The binder, a nanobody, covered a patch of an endonuclease from Eubacteriales where a short loop near the N-terminus lies beside a loop rich in arginine and proline, bordered by strands and helices.

Target sequence: MNYTYILTCADGTYYCGWTNDLDKRLKAHNQGKGAKYTRPRRPVVLSYYEAFETKQEAMRREYAIKHMSRTQKEHLIRETSPLRTGCLMPQSGTSSHSGRGFRP

Starting nanobody: QWQLVESGGGLVQAGGSLRLSCTASGFTFSDFNMGWYRQTAGNEREWVAFIFRPGTTTYADSVKGRFTISRDNAKNTVYLQMNSLKPEDTAVYYCAAREPGRPSYSWGQGTPVTVSS

The predicted pose of the binder on its target:
């Protein structure tokens, strides 16, 4: 399974990436081995992800999300319902999404 | 002028517990992401625990399950409950604040913690 994800950094900015292993990738970011952007902005938390069968789909979605505004990214994160278990960032007033999720 | 003031450090035996406090003044505490870092002589400051303003927490692997970060926005205070302390936890502990959209942390003066074996 392949994932496109958004991290919230310690400075409140967002980082978008893709991976086949969310847990391993998040750990790498927090160890300073993830990306140049996230290294000085540690710690980071997983705020949003989407799952895909192929890496090409995840990479295409990553490109799309990277070109979104901050407000658009916040909308994606907020639309992951706070009523679902596994919300990684507290949110208010959002509707649920089928096939999307937060990690705890 | 705003400040971060740590307290609660000291000497404790291995296996013991301490609770650190960091009180903020002169700013809207609830708008800040807050954390605890620690530093030993000759090394860079190391992230220990962090709490985002919505309340989500994250921990360094070395302290996960032993340390708990919390905040009380009414008292402008962030806490670090440190349980099952080890000699490796000996360090100066720093409170840190990261205002959204700011390029750097604001730091307290530090509170020393010594864990004897």
């Amino acid at each position: 399974m392949n994932y496109t994800y958004i991290l919230t950094c310690a400075d409140g900015t967002y980082y978008c990436g893709w991976t086949n292993d969310l847990d391993k990738r998040l750990k790498a970011h927090n160890q300073g081995k993830g990306a140049k952007y996230t290294r000085p902005r540690r710690p980071v938390v997983l705020s949003y992800y989407e799952a895909f069968e192929t890496k090409q789909e995840a990479m295409r979605r990553e490109y799309a999300i990277k070109h979104m505004s901050r407000t658009q990214k916040e909308h994606l994160i907020r639309e992951t319902s706070p009523l679902r278990t596994g919300c990684l960032m507290p949110q208010s007033g959002t509707s649920s999404h089928s096939g999307r999720g937060f990690r705890p | 002028q705003w400040q971060l003031v740590e307290s609660g450090g000291g000497l404790v035996q291995a296996g013991g517990s301490l609770r650190l406090s960091c009180t903020a003044s002169g700013f809207t505490f609830s708008d800040f992401n807050m954390g605890w870092y620690r530093q030993t002589a000759g090394n860079e400051r190391e992230w220990v625990a962090f709490i985002f303003r919505p309340g989500t927490t994250t921990y360094a692997d070395s302290v996960k399950g032993r340390f708990t970060i919390s905040r009380d926005n009414a008292k402008n205070t962030v806490y670090l409950q440190m349980n099952s302390l080890k000699p490796e936890d000996t360090a100066v502990y720093y409170c840190a604040a990261r205002e959204p959209g700011r390029p750097s942390y604001s730091w307290g003066q530090g509170t020393p913690v010594t864990v004897s074996s």

All structures were predicted, and every change in binding was computed from them rather than measured. Residues are numbered sequentially along each chain, not by an antibody scheme. Each variant was built on, and compared with, the best design up to that point, called the working design.

## Variant 1: F52L+P54L+T58S

In the binder's CDR2, Phe52 rested on target Thr8, Cys9, Ala10 and Val45, Thr58 lay against target Pro43 and Val45, and Pro54 had no stable partner. Editing all three gave a variant that came out behind in the prediction and could not be placed reliably. The smaller side chains at 52 and 58 may have covered the patch less well, though no edit was isolated.

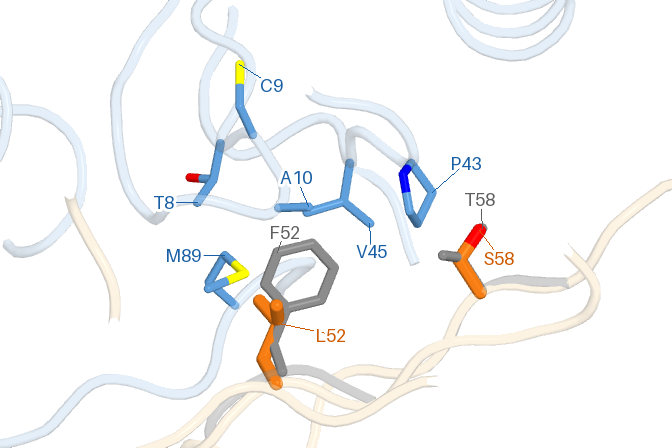
F52L and T58S overlaid on the earlier pose near target Thr8, Cys9, Ala10, Pro43 and Val45, with old side chains gray, new ones orange and target residues blue. Here and below, any dashes link polar atoms that lie close in one sampled model; the description keeps to bonds found in a majority of the models.

## Variant 2: R98Q

R98Q removed the charge from a CDR3 arginine that lay against target Ala10 and formed a salt bridge with Asp11. The variant was predicted to bind more weakly. Its position on the target was uncertain, but glutamine, shorter and neutral, probably could not replace the arginine's polar interactions.

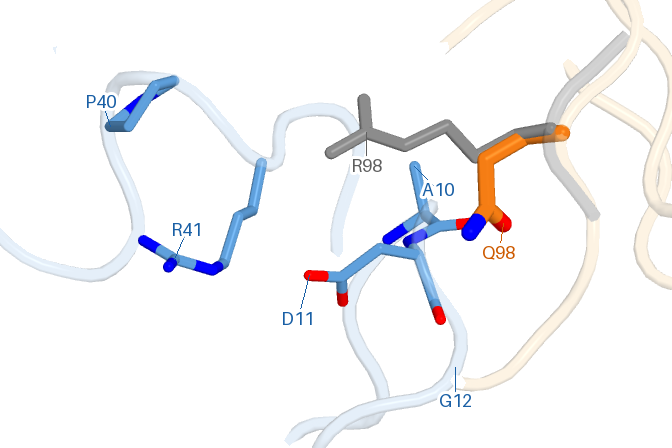
R98Q overlaid on the earlier pose near target Ala10, Asp11 and Pro40.

## Variant 3: T58V

T58V exchanged a hydroxyl for a methyl group where the binder met target Pro43 and Val45. It was superior by the score and entered the working design. Val58 only grazed those residues. Elsewhere, binder Trp47 gained a hydrogen bond to the backbone of target Asn30 and binder Phe52 reached Pro43, while binder Gly101 and Tyr105 lost their hydrogen bonds to the target backbone. The gain may have reflected this resettling more than the valine's own contacts.

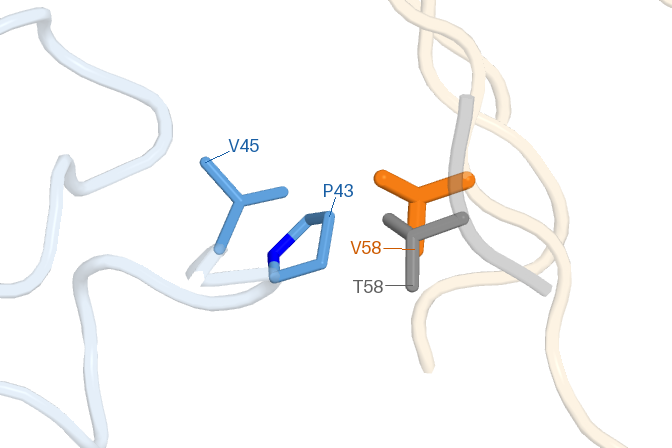
T58V beside target Pro43 and Val45.

## Variant 4: N33K+F52L

The edits replaced CDR1 Asn33, hydrogen-bonded to the backbone of target Ala10, and Phe52, which now spanned target Thr8 to Ala10 and Pro43 to Val45. The pair was predicted to be very harmful, and no dependable pose emerged. Lysine may have been too long for the backbone bond, or leucine a poor substitute for the flat ring.

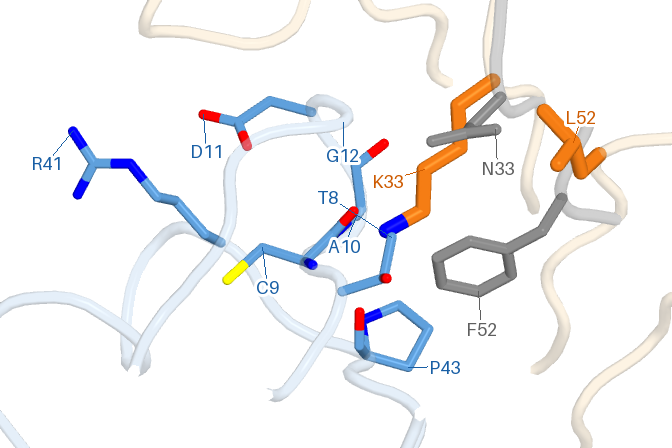
N33K and F52L overlaid on the earlier pose near target Thr8 to Gly12 and Pro43.

## Variant 5: P54V+S104D

Before these edits, binder Pro54 leaned on target Leu83, and Ser104 in CDR3 made no lasting contact. The variant was inferior by the score. Val54 brushed target Arg84, Asp104 stayed unengaged, and binder Phe52 lost target Pro43. Removing proline may have loosened CDR2, although the added charge could also have mattered.

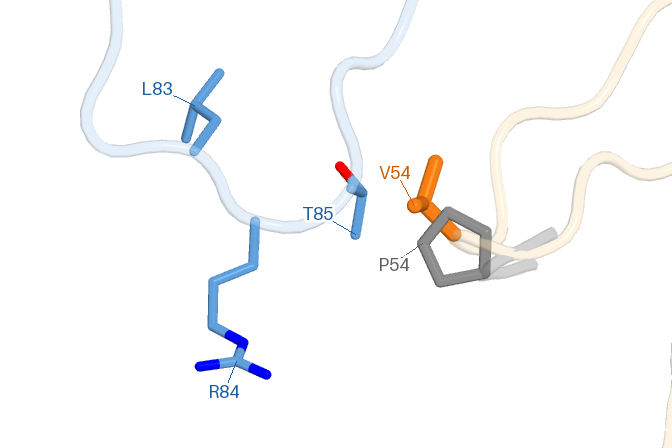
P54V near target Leu83, Arg84 and Thr85.

## Variant 6: T56F

T56F placed an aromatic ring at a CDR2 position with no consistent target contact. It came out far behind in the prediction. With no trustworthy pose, the cause remained unclear, though the ring may have crowded the target or distorted its own loop.

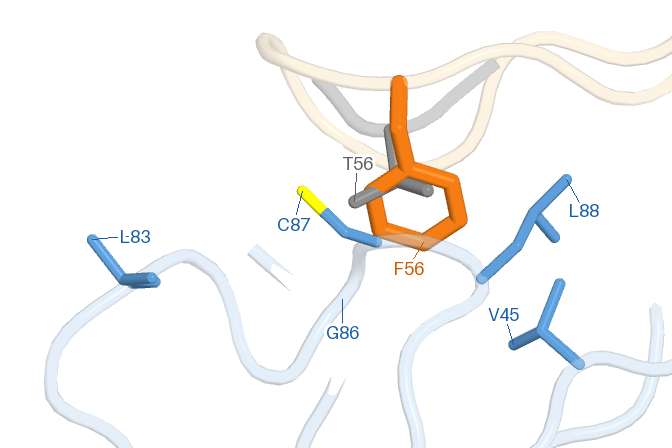
T56F near target Val45, Leu83 and Gly86 to Leu88.

## Variant 7: F50Y

F50Y added a hydroxyl to the CDR2 ring that sat on target Ala10 and Pro43. Weaker binding was predicted, even though Tyr50 kept both contacts and added a hydrogen bond to the Ala10 backbone. Stripping water from the hydroxyl may have cost more than that bond returned.

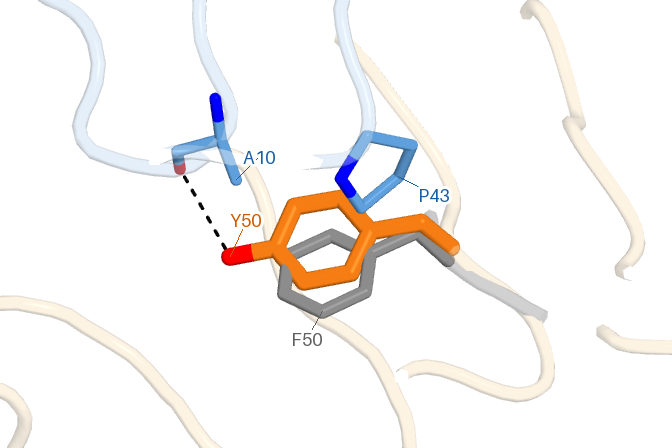
F50Y beside target Ala10 and Pro43.

## Variant 8: E99R

E99R reversed the charge of a CDR3 residue that had no regular partner on the target. The variant was predicted to bind more tightly and became the working design. Arg99 lightly touched target Asp11, and binder Pro100 settled against target Gly12. A positive charge plausibly suited the neighborhood of the aspartate better than a negative one, even without a salt bridge.

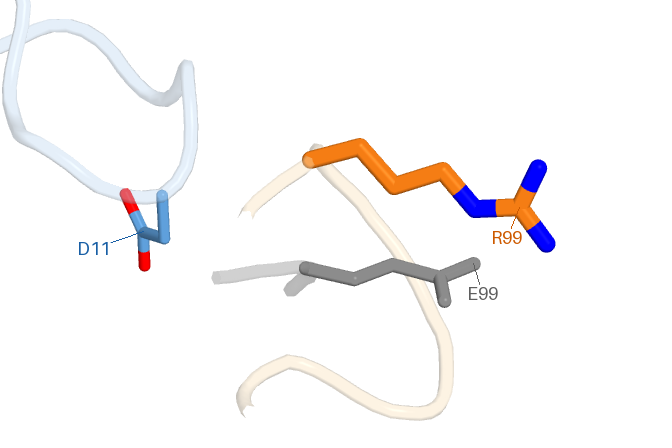
E99R beside target Asp11.

## Variant 9: F29V+T57I+Y105A

These edits changed one residue in each CDR, none of them then in sustained contact with the target. The variant came out ahead in the prediction, and all three edits were kept. The new side chains were equally unengaged, so the contacts did not explain the gain.

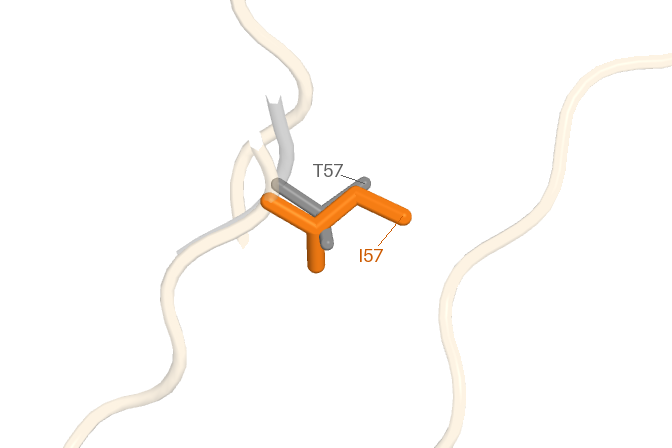
T57I, with no target residue near enough to be drawn.

## Variant 10: N33L+F50M+R98Y

All three replaced residues met target Ala10: Asn33 bonded to its backbone, Phe50 also covered target Pro43, and Arg98 also touched target Asp11. The combination was far inferior by the score and had no well-defined pose. Leucine cannot form a side-chain hydrogen bond, which may have contributed, but the loss could not be divided among the edits.

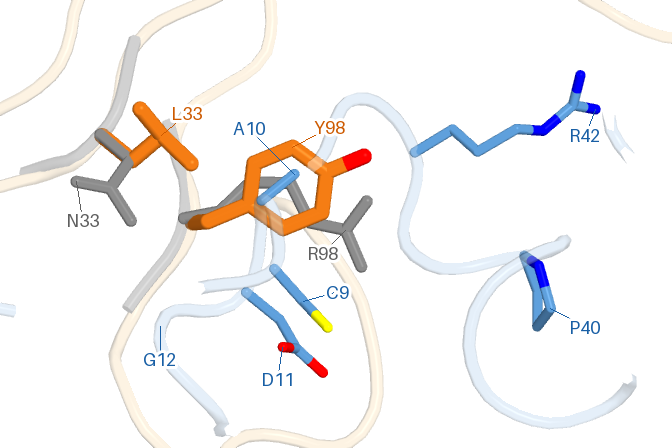
R98Y and N33L overlaid on the earlier pose near target Ala10, Asp11, Pro40 and Arg42.

## Variant 11: F52D+R53F+R99Y

Of the residues edited here, Phe52 covered the target surface around Ala10 and Val45, Arg53 had no stable contact, and Arg99 skimmed target Asp11. The variant was predicted to bind much more weakly and could not be positioned with confidence. A carboxylate on a largely nonpolar patch was a likely cause, although the edits also removed two positive charges.

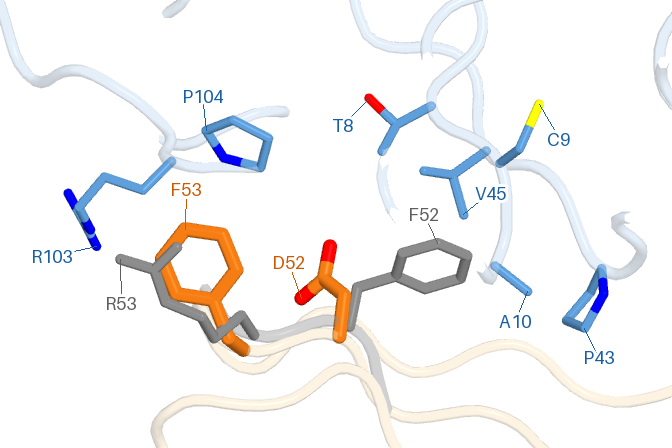
F52D and R53F overlaid on the earlier pose near target Cys9, Ala10, Val45, Arg103 and Pro104.

## Variant 12: P54T+P100F

Two binder prolines were replaced: Pro54, by now just reaching target Arg103, and Pro100, which lay on target Gly12 and Arg70. Together the edits were predicted to be helpful, and both were carried forward.

Thr54 rested on the target's C-terminal Pro104, and Phe100 covered target Thr13 as well as Gly12 and Arg70. Binder Arg98 left Asp11 and hydrogen-bonded to the backbone of target Pro40 and Arg42, while binder Gly101 regained its backbone bond with Asp11. Binder Phe52 gave up target Pro43 and Val44. A broader side chain and a freer backbone may have helped CDR3 fit, but neither edit was tested alone.

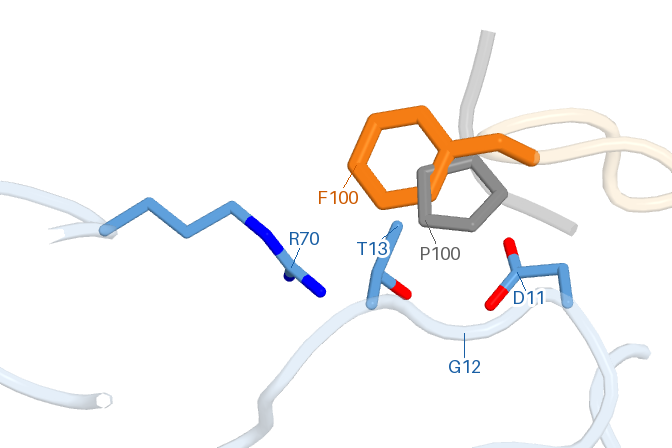
P100F near target Asp11, Gly12, Thr13 and Arg70.

## Variant 13: R98I

R98I replaced the arginine that now touched target Ala10 and bonded to the backbone of Pro40 and Arg42. The edit was predicted to be harmful. Ile98 lay against target Ala10 and Asp11 without those bonds, and binder Pro103 shifted from target Pro40 to Arg41. Nonpolar contact apparently could not compensate for arginine's reach and hydrogen-bond donors.

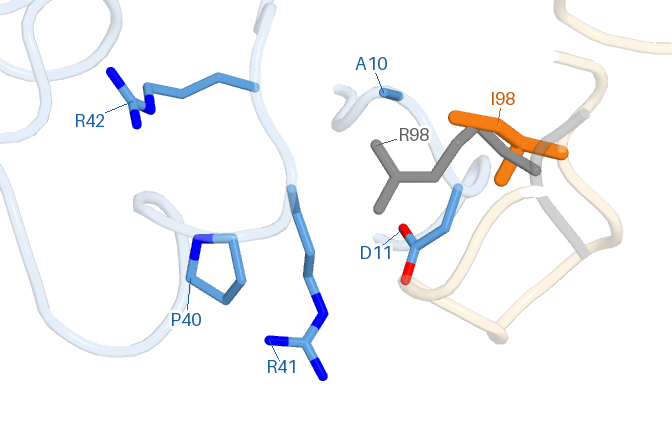
R98I near target Ala10, Asp11 and Pro40 to Arg42.

## Variant 14: T54E

T54E introduced an acid where binder Thr54 met target Pro104. The variant came out about level in the prediction and was not adopted. Glu54 made only glancing contact with target Arg103 and Pro104, suggesting that this edge of the site contributed little with either side chain.

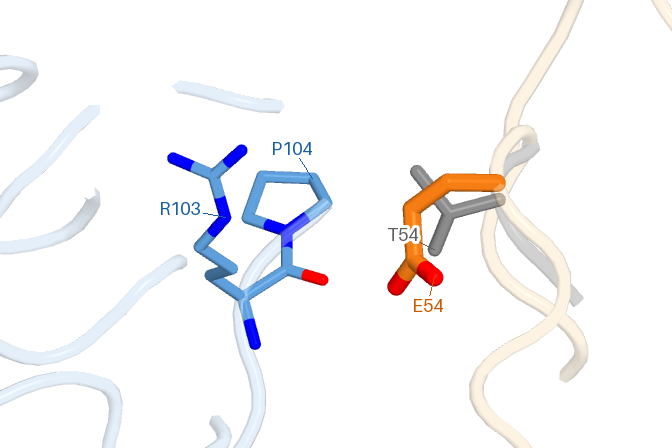
T54E beside target Arg103 and Pro104.

## Variant 15: F100V

F100V shrank the side chain covering target Gly12, Thr13 and Arg70. By the score, it was inferior. Val100 kept Gly12 and formed a backbone bond with target Asp11, but no longer reached Thr13 or Arg70. Binder Arg98 regained Asp11 but lost its bond to target Arg42, and binder Pro103 left target Pro40. A new salt bridge between binder Glu46 and Arg42 was seemingly too little to offset the loss of the ring.

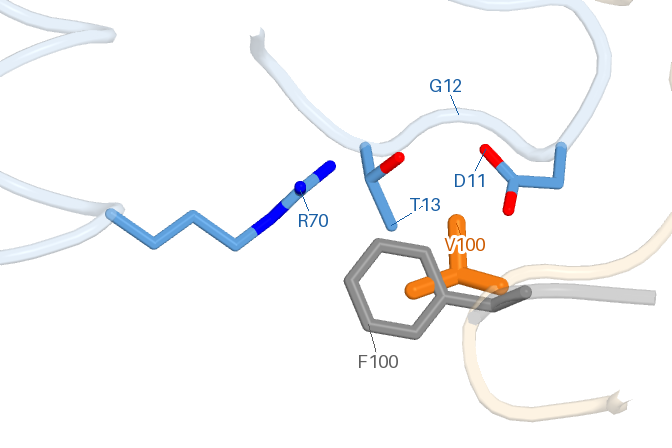
F100V near target Asp11, Gly12, Thr13 and Arg70.

## Variant 16: V58T

V58T restored the original threonine where Val58 lay on target Pro43. The reversal was predicted to be harmless but brought no clear gain, so valine stayed. Thr58 touched both Pro43 and Val45 of the target. Valine's earlier advantage therefore seemed to depend on the rest of the sequence.

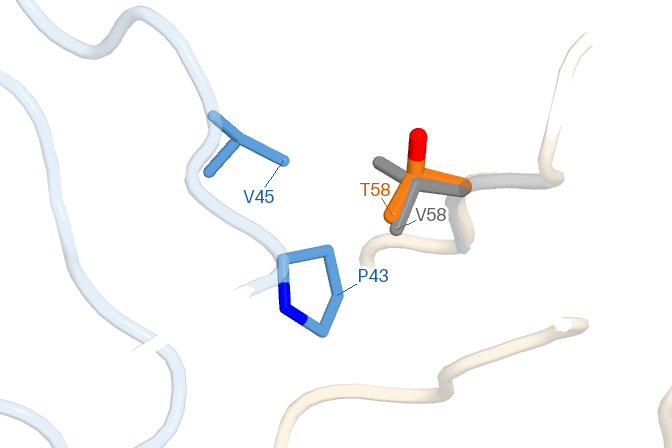
V58T beside target Pro43 and Val45, with the previous binder overlaid on the new pose.

## Variant 17: R98W+F100H

These edits replaced Arg98, which linked target Ala10 to the backbone of Pro40 and Arg42, and Phe100, which covered target Gly12, Thr13 and Arg70. The variant came out behind in the prediction. Trp98 rested on target Ala10 and Asp11 without the backbone bonds, His100 hydrogen-bonded to Arg70 but left Gly12 and Thr13, and binder Pro103 lost target Pro40. Either edit could have been responsible.

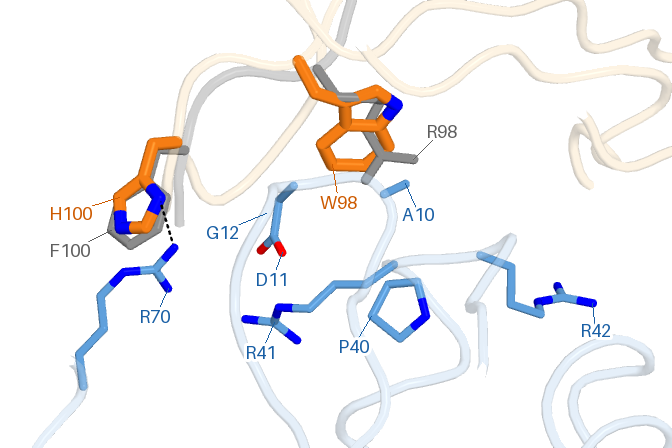
R98W and F100H near target Ala10, Asp11, Gly12, Pro40, Arg42 and Arg70.

## The resulting design and the target's preferences

The best design overall was variant 12, carrying F29V+P54T+T57I+T58V+E99R+P100F+Y105A. It was far superior to the starting nanobody by the score, and its interface was predicted with confidence.

Final sequence: QWQLVESGGGLVQAGGSLRLSCTASGFTVSDFNMGWYRQTAGNEREWVAFIFRTGTIVYADSVKGRFTISRDNAKNTVYLQMNSLKPEDTAVYYCAARRFGRPSASWGQGTPVTVSS

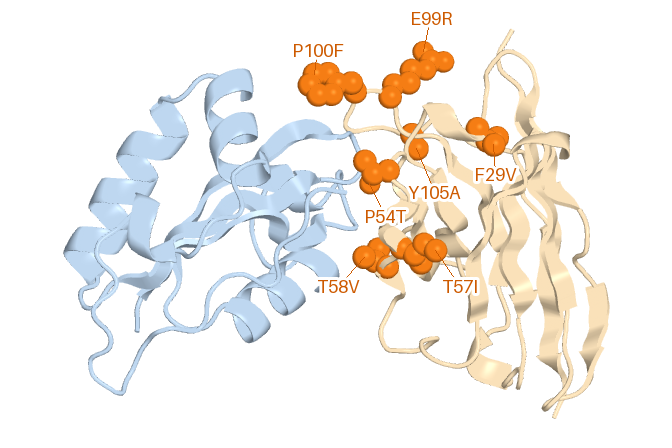
The whole final complex, with the target pale blue, the binder pale orange and side chains that differ from the start as orange spheres.

The predictions favored a binder that covered the target's nonpolar Ala10, Pro43 and Val45 with phenylalanines at 50 and 52, and surrounded them with hydrogen bonds to the target backbone. Those bonds ran from binder Asn33 to Ala10, Gly101 to Asp11, Trp47 to Asn30, Tyr37 to Arg42, and Arg98 to Pro40 and Arg42. The binder's framework also supplied a salt bridge, from Glu44 to target Arg39.

Single edits gave the clearest predicted preferences: a long, positively charged hydrogen-bond donor at 98, arginine over glutamate at 99, a broad ring over valine at 100, and a ring without a hydroxyl at 50. In the final design, position 58 accepted valine or threonine, and 54 threonine or glutamate. The predictions argued against a bulky ring at 56 and, on the weaker evidence of combined edits, against replacing Asn33 or Phe52. They favored preserving the aromatic cover and Arg98 over trading either for a new polar contact.